Side-chain swaps in a nanobody against a heavy-metal-associated domain

Target, a heavy-metal-associated domain-containing protein from Bacillota: MKRVIEVEGMCCKRCAERAERKLCLLDGVTGAKANFKKGIIFVETTLPDEALAACVTSAGFTVKAIRERRGIFS

Starting nanobody: QVQLQESGGGLVQAGGSLRLSCAASGRDFDDYDMGWFRQAPGKEREFVAAISDLGGRTNYADSVKGRFTISRDNAKNTVYLQMNSLKPEDTAVYYCAAQDIFTLSDTEYYWGQGTQVTVSS

This is the structural model for those sequences.
């Protein structure tokens, strides 16, 4: 399942890399990409929103929203 | 923003093959899921095939499975559709589509201008 996470506080490339690294350590995450300029994290995972939010918050960022990303594959 | 240009369409006999290309201009091509859609006269645009941003996942409409193959070359900013065993029912304008993986919109796609494929019996 593809999710997008809107965040605040992810203001540089190293912040984006930290977010990606922490998310990829979670069991059930098969991919993560972060774009600090857009304030968006893309995650491929089966985990619930609450687990994703906890991980992102522990990395030092504020979660504004999490949504399932549909689109060209749905 | 990304701009898309399709090529490779034409007239072909049933049973024949064509290869479509979609050249993307702009930055960050590897941040886009890519797809092909088609629209026959009097019909709605329909999904044909999709490929994920890095190429690890593909999906096909049932009507083209086993005959069409989508692929991408991120170094060349290009998506391909190999179409084999073509049927008259495949006659349509084929459109390349791109979706930014970071978008908050489920329905916002970038579209090419389309390339005509005509399959004669």
């Amino acid at each position: 399942m593809k999710r997008v996470i809107e965040v605040e506080g992810m203001c540089c490339k190293r912040c984006a890399e930290r977010a990606e690294r922490k998310l990829c350590l979670l069991d059930g995450v098969t991919g993560a990409k972060a774009n600090f300029k857009k304030g968006i994290i893309f995650v491929e995972t089966t985990l619930p929103d609450e687990a994703l939010a906890a991980c992102v918050t522990s990395a030092g960022f504020t979660v504004k929203a999490i949504r399932e990303r549909r689109g060209i594959f749905s | 923003q990304v701009q898309l240009q399709e090529s490779g369409g034409g007239l072909v006999q049933a049973g024949g093959s064509l290869r479509l290309s979609c050249a993307a201009s702009g930055r960050d091509f590897d941040d886009y899921d890519m797809g092909w859609f088609r629209q026959a006269p009097g019909k709605e645009r329909e999904f044909v095939a999709a490929i994920s941003d890095l190429g690890g996942r593909t999906n096909y409409a049932d009507s083209v499975k086993g005959r069409f193959t989508i692929s991408r070359d991120n170094a060349k900013n290009t998506v391909y559709l190999q179409m084999n065993s073509l049927k008259p029912e495949d006659t349509a304008v084929y459109y390349c589509a791109a979706q930014d993986i970071f978008t908050l919109s489920d329905t916002e796609y970038y579209w090419g201008q389309g390339t005509q494929v005509t399959v004669s019996s």

The site combines the target's strands, including K33, I40 and F42, with its tail, R69 to S74. Numbering is sequential along each chain, with no antibody scheme. Structures and binding changes alike come from a computer model, and none is measured. Each mutant builds on the running best, and every swap is in the binder.

1. S52→V and D53→A alter CDR2, where the serine rests on target F73 and the aspartate pairs with target K33. The way I see it, this is a large predicted gain for binding, and it becomes the running best. V52 grazes target K2 and A53 has no steady partner, but binder L54 settles onto target G31 and A32, so the benefit may be indirect.

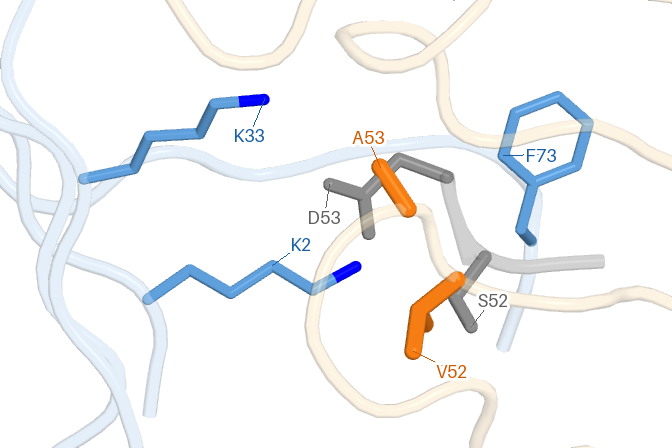
S52→V and D53→A with target K2, K33 and F73; old side chains are gray, new ones orange and target residues blue. Only one of the repeated predictions is pictured each time, with dashes for its possible hydrogen bonds; a bond that most other predictions lack is treated as absent in the text.

2. Q99→N, D100→N and F102→Y change CDR3. Q99 skims the target's tail, D100 salt-bridges target K38, and F102 covers target K33 to N35, I40 and F42. The trio is a large predicted loss for binding. N99 hydrogen-bonds to target R69 and Y102 keeps similar coverage, but the salt bridge disappears and binder L104 leaves target I40. Either could contribute.

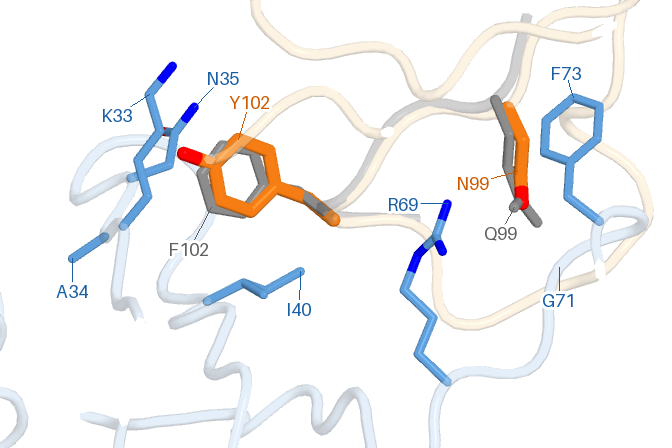
F102→Y and Q99→N with target K33, N35, I40 and R69.

3. L54→N, Q99→H and Y109→F come together. L54 lies on target G31, A32 and F42, Q99 skims the tail, and Y109 meets target G71 and I72. Predicted verdict: destabilizing for binding. H99 and F109 both reach target F73, while binder F37 and A97 lose it and N54 has no steady contact. I suspect disturbed tail packing and the missing leucine surface.

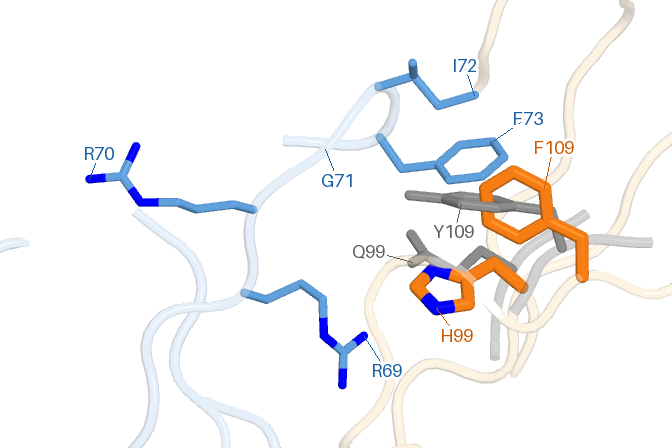
Q99→H and Y109→F with target R69 through F73.

4. F102→Y and Y109→A replace the ring covering the target's strands and the ring against target G71 and I72. I read this as a predicted gain for binding, and both swaps carry forward. Y102 adds target K38, A109 still touches target I72, and binder Q99 hydrogen-bonds to that isoleucine's backbone. Alanine may make room for Q99, though neither swap is isolated.

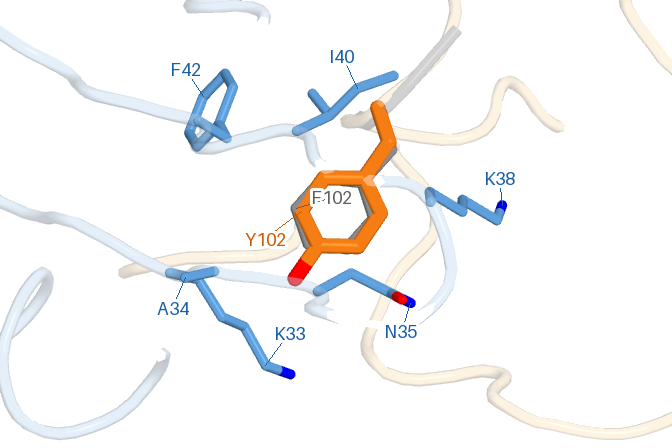
F102→Y with target K33, A34, N35, K38, I40 and F42.

5. D30→S and D106→P remove aspartates that respectively brush target K33 and hydrogen-bond to the backbone of target R70. The pair is binding-neutral in the model, so the running best stands. S30 stays peripheral, and P106 leans on target R70, perhaps offsetting the lost bond.

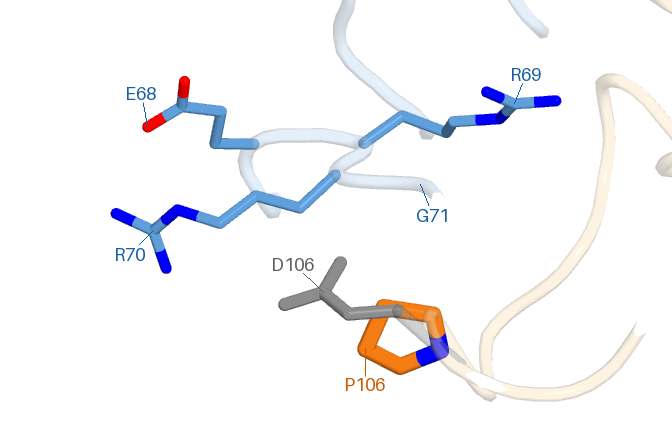
D106→P with target E68 through G71.

6. Y102→T and L104→V shrink the tyrosine spanning the target's strands and the leucine on target E6 and I40. Computed verdict: strongly destabilizing for binding. T102 keeps only target F42, and V104 hardly reaches the surface. These short, branched side chains probably leave too much of the strands uncovered.

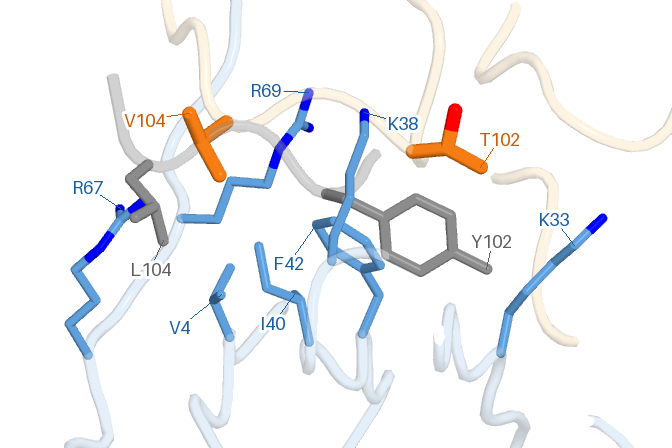
Y102→T and L104→V with target K33, K38, I40 and F42.

7. A50→G and A109→R replace alanines touching target F73 and I72, respectively. To my eye, this is a large predicted loss for binding. R109 still meets target I72, but G50 only grazes target F73, which also loses binder F37 and A97. Removing a methyl and adding a bulky charge likely loosens the tail's hydrophobic seat.

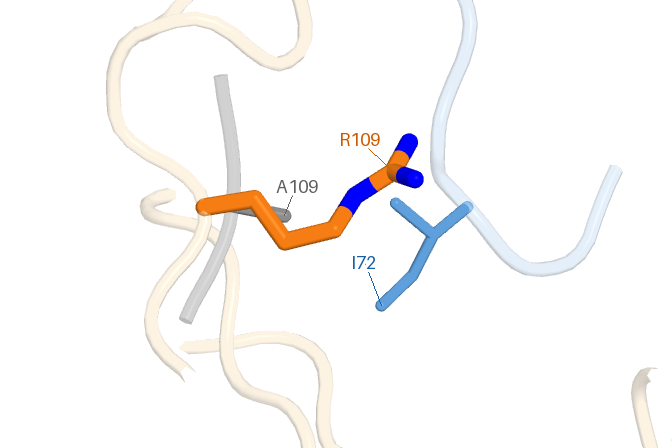
A109→R with target I72.

8. V52→A, A97→G and Y102→Q affect a faint contact with target K2, packing against target F73 and the ring's broad footprint, respectively. The set is a large computed loss for binding. Q102 hydrogen-bonds to target N35 and touches target F42, while A52 and G97 make only glancing contacts. Lost packing on both strands and tail is a plausible cause.

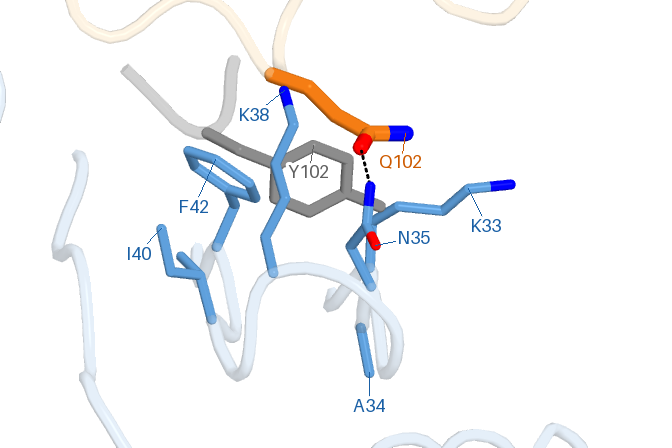
Y102→Q with target K33, N35, I40 and F42.

9. V52→T and A98→G change residues that only brush target K2 and F73, respectively. Predicted verdict: neutral for binding, and neither is kept. The replacements make the same light contacts, suggesting that little rests on these side chains here.

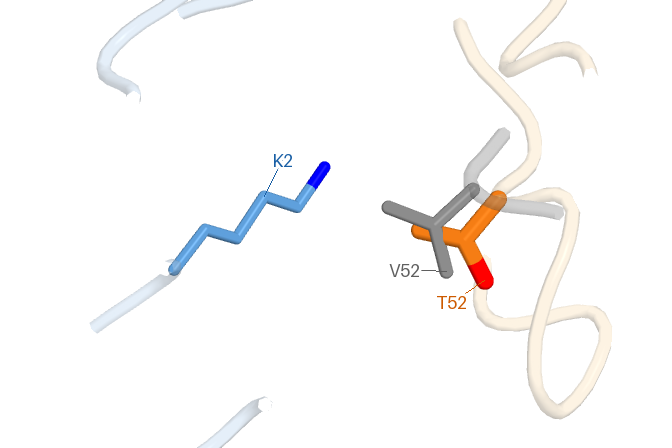
V52→T with target K2.

10. D30→S, G55→R and D100→S are next. D30 grazes target K33, G55 has no steady partner, and D100 salt-bridges target K38. As I see it, this is a predicted non-event for binding, and the running best stays. S100 retains a backbone bond to target R69, and R55 bonds to the backbone of target T30. Either the salt bridge is dispensable or the arginine compensates.

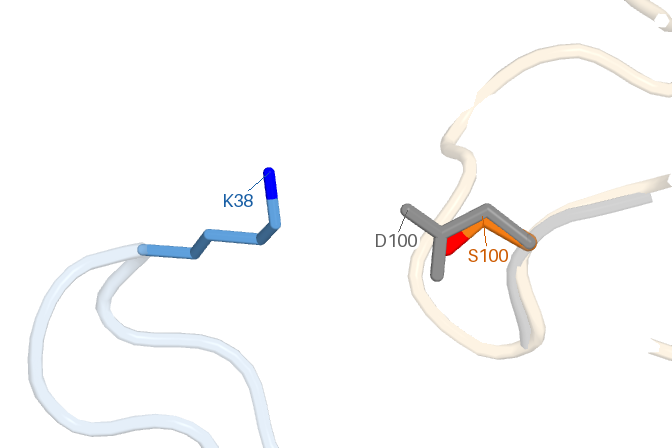
D100→S with target K38.

11. L54→P and T103→E replace the leucine on target G31, A32 and F42 and the threonine on target R69. The pair is a large modelled loss for binding. P54 loses target A32, E103 makes a backbone bond to target R69, and binder Y102 slips off target K33 and A34. Proline's rigidity or the new charge may shift the loops.

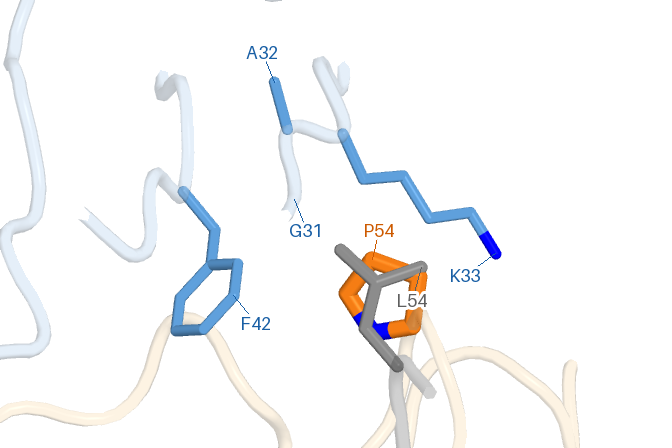
L54→P with target G31, A32, K33 and F42.

12. V52→T and R57→S change two neighbours of target K2; the arginine also salt-bridges target E44. Computed verdict: neutral for binding, so neither carries forward. T52 still grazes target K2, and S57 has no lasting contact. Losing an attraction and a repulsion together may cancel out.

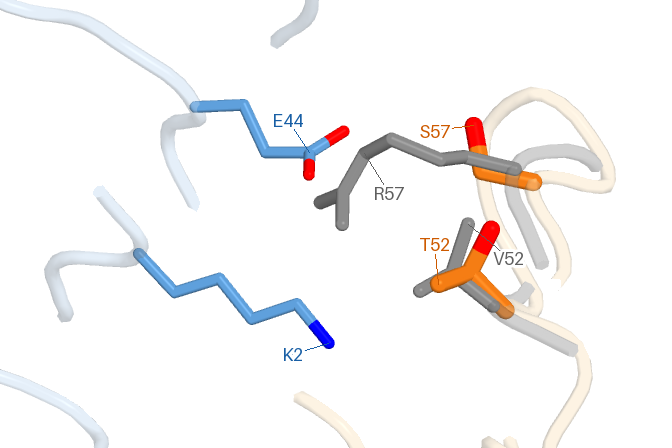
R57→S and V52→T with target K2 and E44.

13. A53→D, G55→R and D106→P replace two residues without steady partners and the aspartate bonded to the backbone of target R70. I read this as a predicted gain for binding, and it becomes the running best. D53 salt-bridges target K2 in place of binder D33, R55 bonds to target T30, and P106 rests on target R70. The latter two swaps appear in neutral mutants, which hints at D53 without isolating it. The original D53 pairs with target K33, so context probably matters.

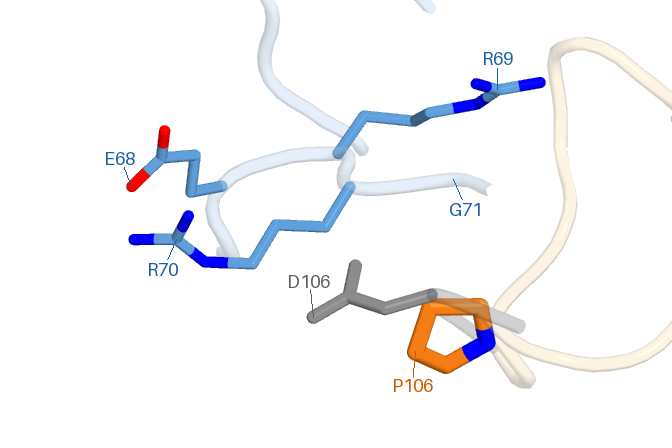
D106→P with target E68 through G71.

14. A97→W and L104→F enlarge the alanine against target F73 and the leucine on target V4, E6 and I40. The pair is a large predicted loss for binding. W97 adds target I72, but binder D33 and V52 lose target F73, and F104 trades target E6 and I40 for target R67. Crowding at either spot could explain it.

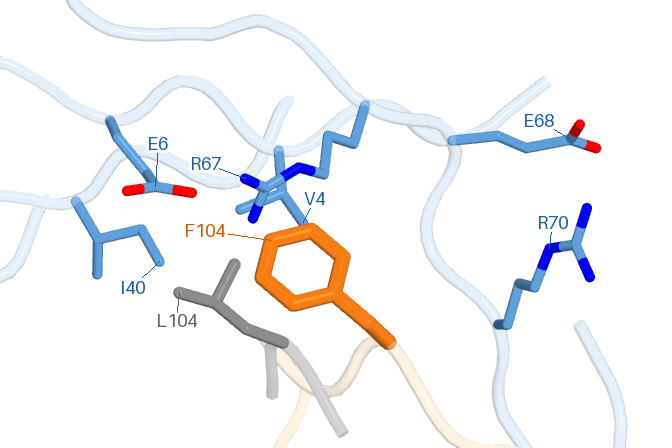
L104→F with target V4, E6, I40 and R67.

15. D31→E and L104→Y change the salt-bridge partner of target K33 and that same leucine. Modelled verdict: strongly destabilizing for binding. E31 loses the bridge and hydrogen-bonds to target N35, while Y104 bonds to target E6 and R67 but leaves target I40. The new bonds apparently cannot replace the earlier fit.

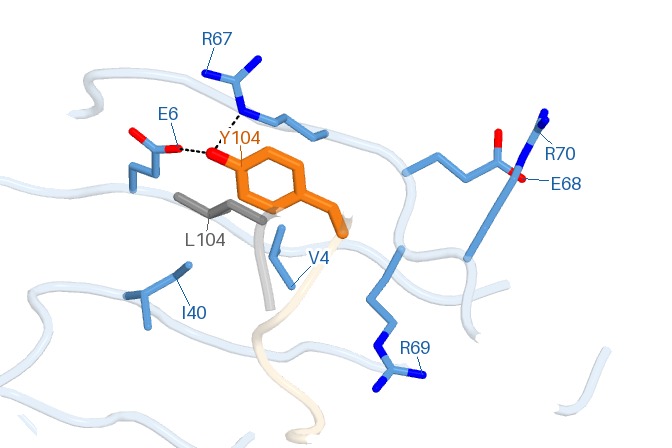
L104→Y with target V4, E6, I40 and R67.

16. R55→I, Y102→N and L104→R replace the arginine bonded to target T30 and the two CDR3 residues flanking target I40. The way I see it, this is a large predicted loss for binding. I55 grazes target E44, N102 keeps just target K38 and I40, and R104 pairs with target E6 beside the like-charged target R67. Lost nonpolar coverage probably outweighs the new salt bridge.

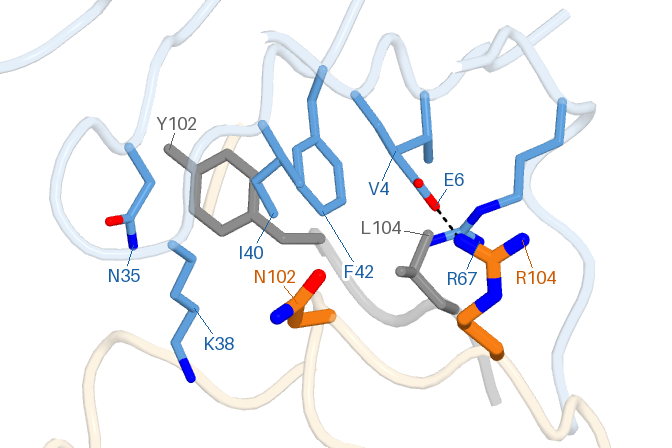
Y102→N and L104→R with target E6, K38, I40 and R67.

17. D31→N and Y102→T remove the charge facing target K33 and the ring across the strands. The pair is a large computed loss for binding. N31 holds target K33 by a hydrogen bond, and T102 reaches only target N35 and I40. Earlier mutants make me suspect the missing ring, though the charge may count too.

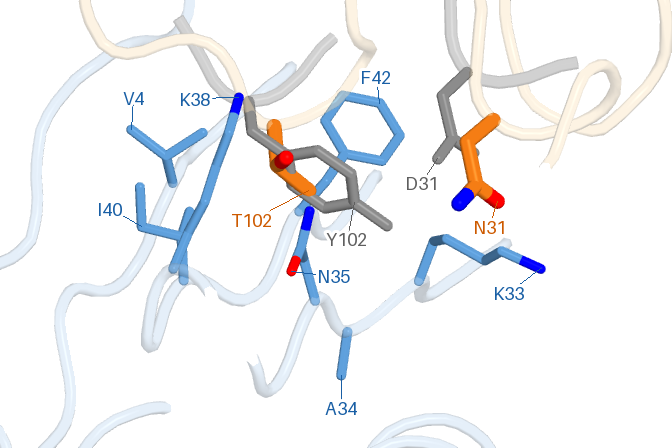
Y102→T and D31→N with target K33, N35, I40 and F42.

18. Y102→F and T103→S trim the tyrosine whose reach includes target K38 and the threonine on target R69. Predicted verdict: destabilizing for binding. F102 keeps all its partners except target K38, and S103 only brushes target R69. The hydroxyl, the methyl or both seem useful.

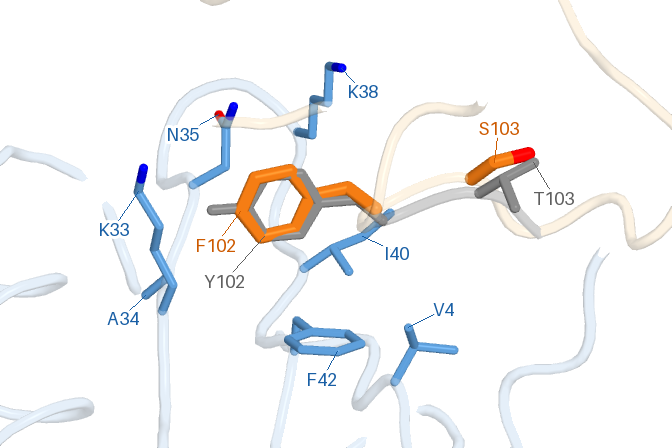
Y102→F and T103→S with target K33, N35, K38, I40 and F42.

The overall best is mutant 13, confidently modelled and predicted to bind far better than the start. Its net swaps are S52→V, G55→R, F102→Y, D106→P and Y109→A.

Final sequence: QVQLQESGGGLVQAGGSLRLSCAASGRDFDDYDMGWFRQAPGKEREFVAAIVDLRGRTNYADSVKGRFTISRDNAKNTVYLQMNSLKPEDTAVYYCAAQDIYTLSPTEAYWGQGTQVTVSS

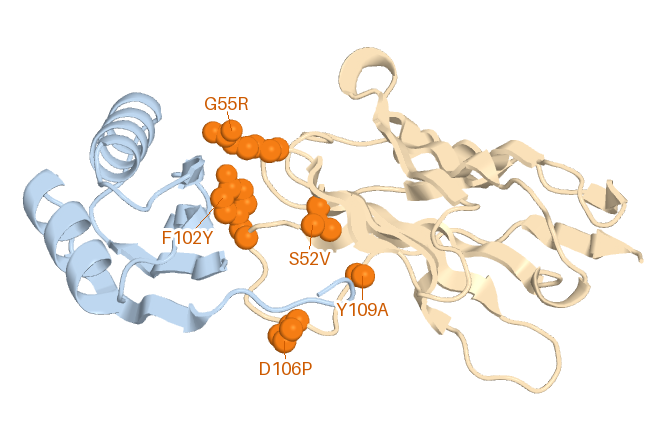
The final complex, with the target pale blue, the binder pale orange and side chains that differ from the start as orange spheres.

On the target's strands, the predictions favor an aromatic ring at binder 102, probably best as tyrosine, with leucines at binder 54 and 104. For target I72 and F73, they favor a hydrophobic seat made of binder F37, F47, V52 and W111, with alanines at 50, 97 and 109. Around these patches, binder D31, D33 and D53 pair with target K33, R69 and K2, while charges at binder 30, 57 and 100 look more negotiable.

The predictions argue against small polar residues at binder 102, aromatics, arginine or valine at 104, asparagine or proline at 54, and glycine at 50 or 97. Tryptophan at 97 and arginine at 109 also appear in poor mutants. Every mutant combines swaps, so these preferences are inferences, but new hydrogen bonds repeatedly fail to make up for lost packing in the model.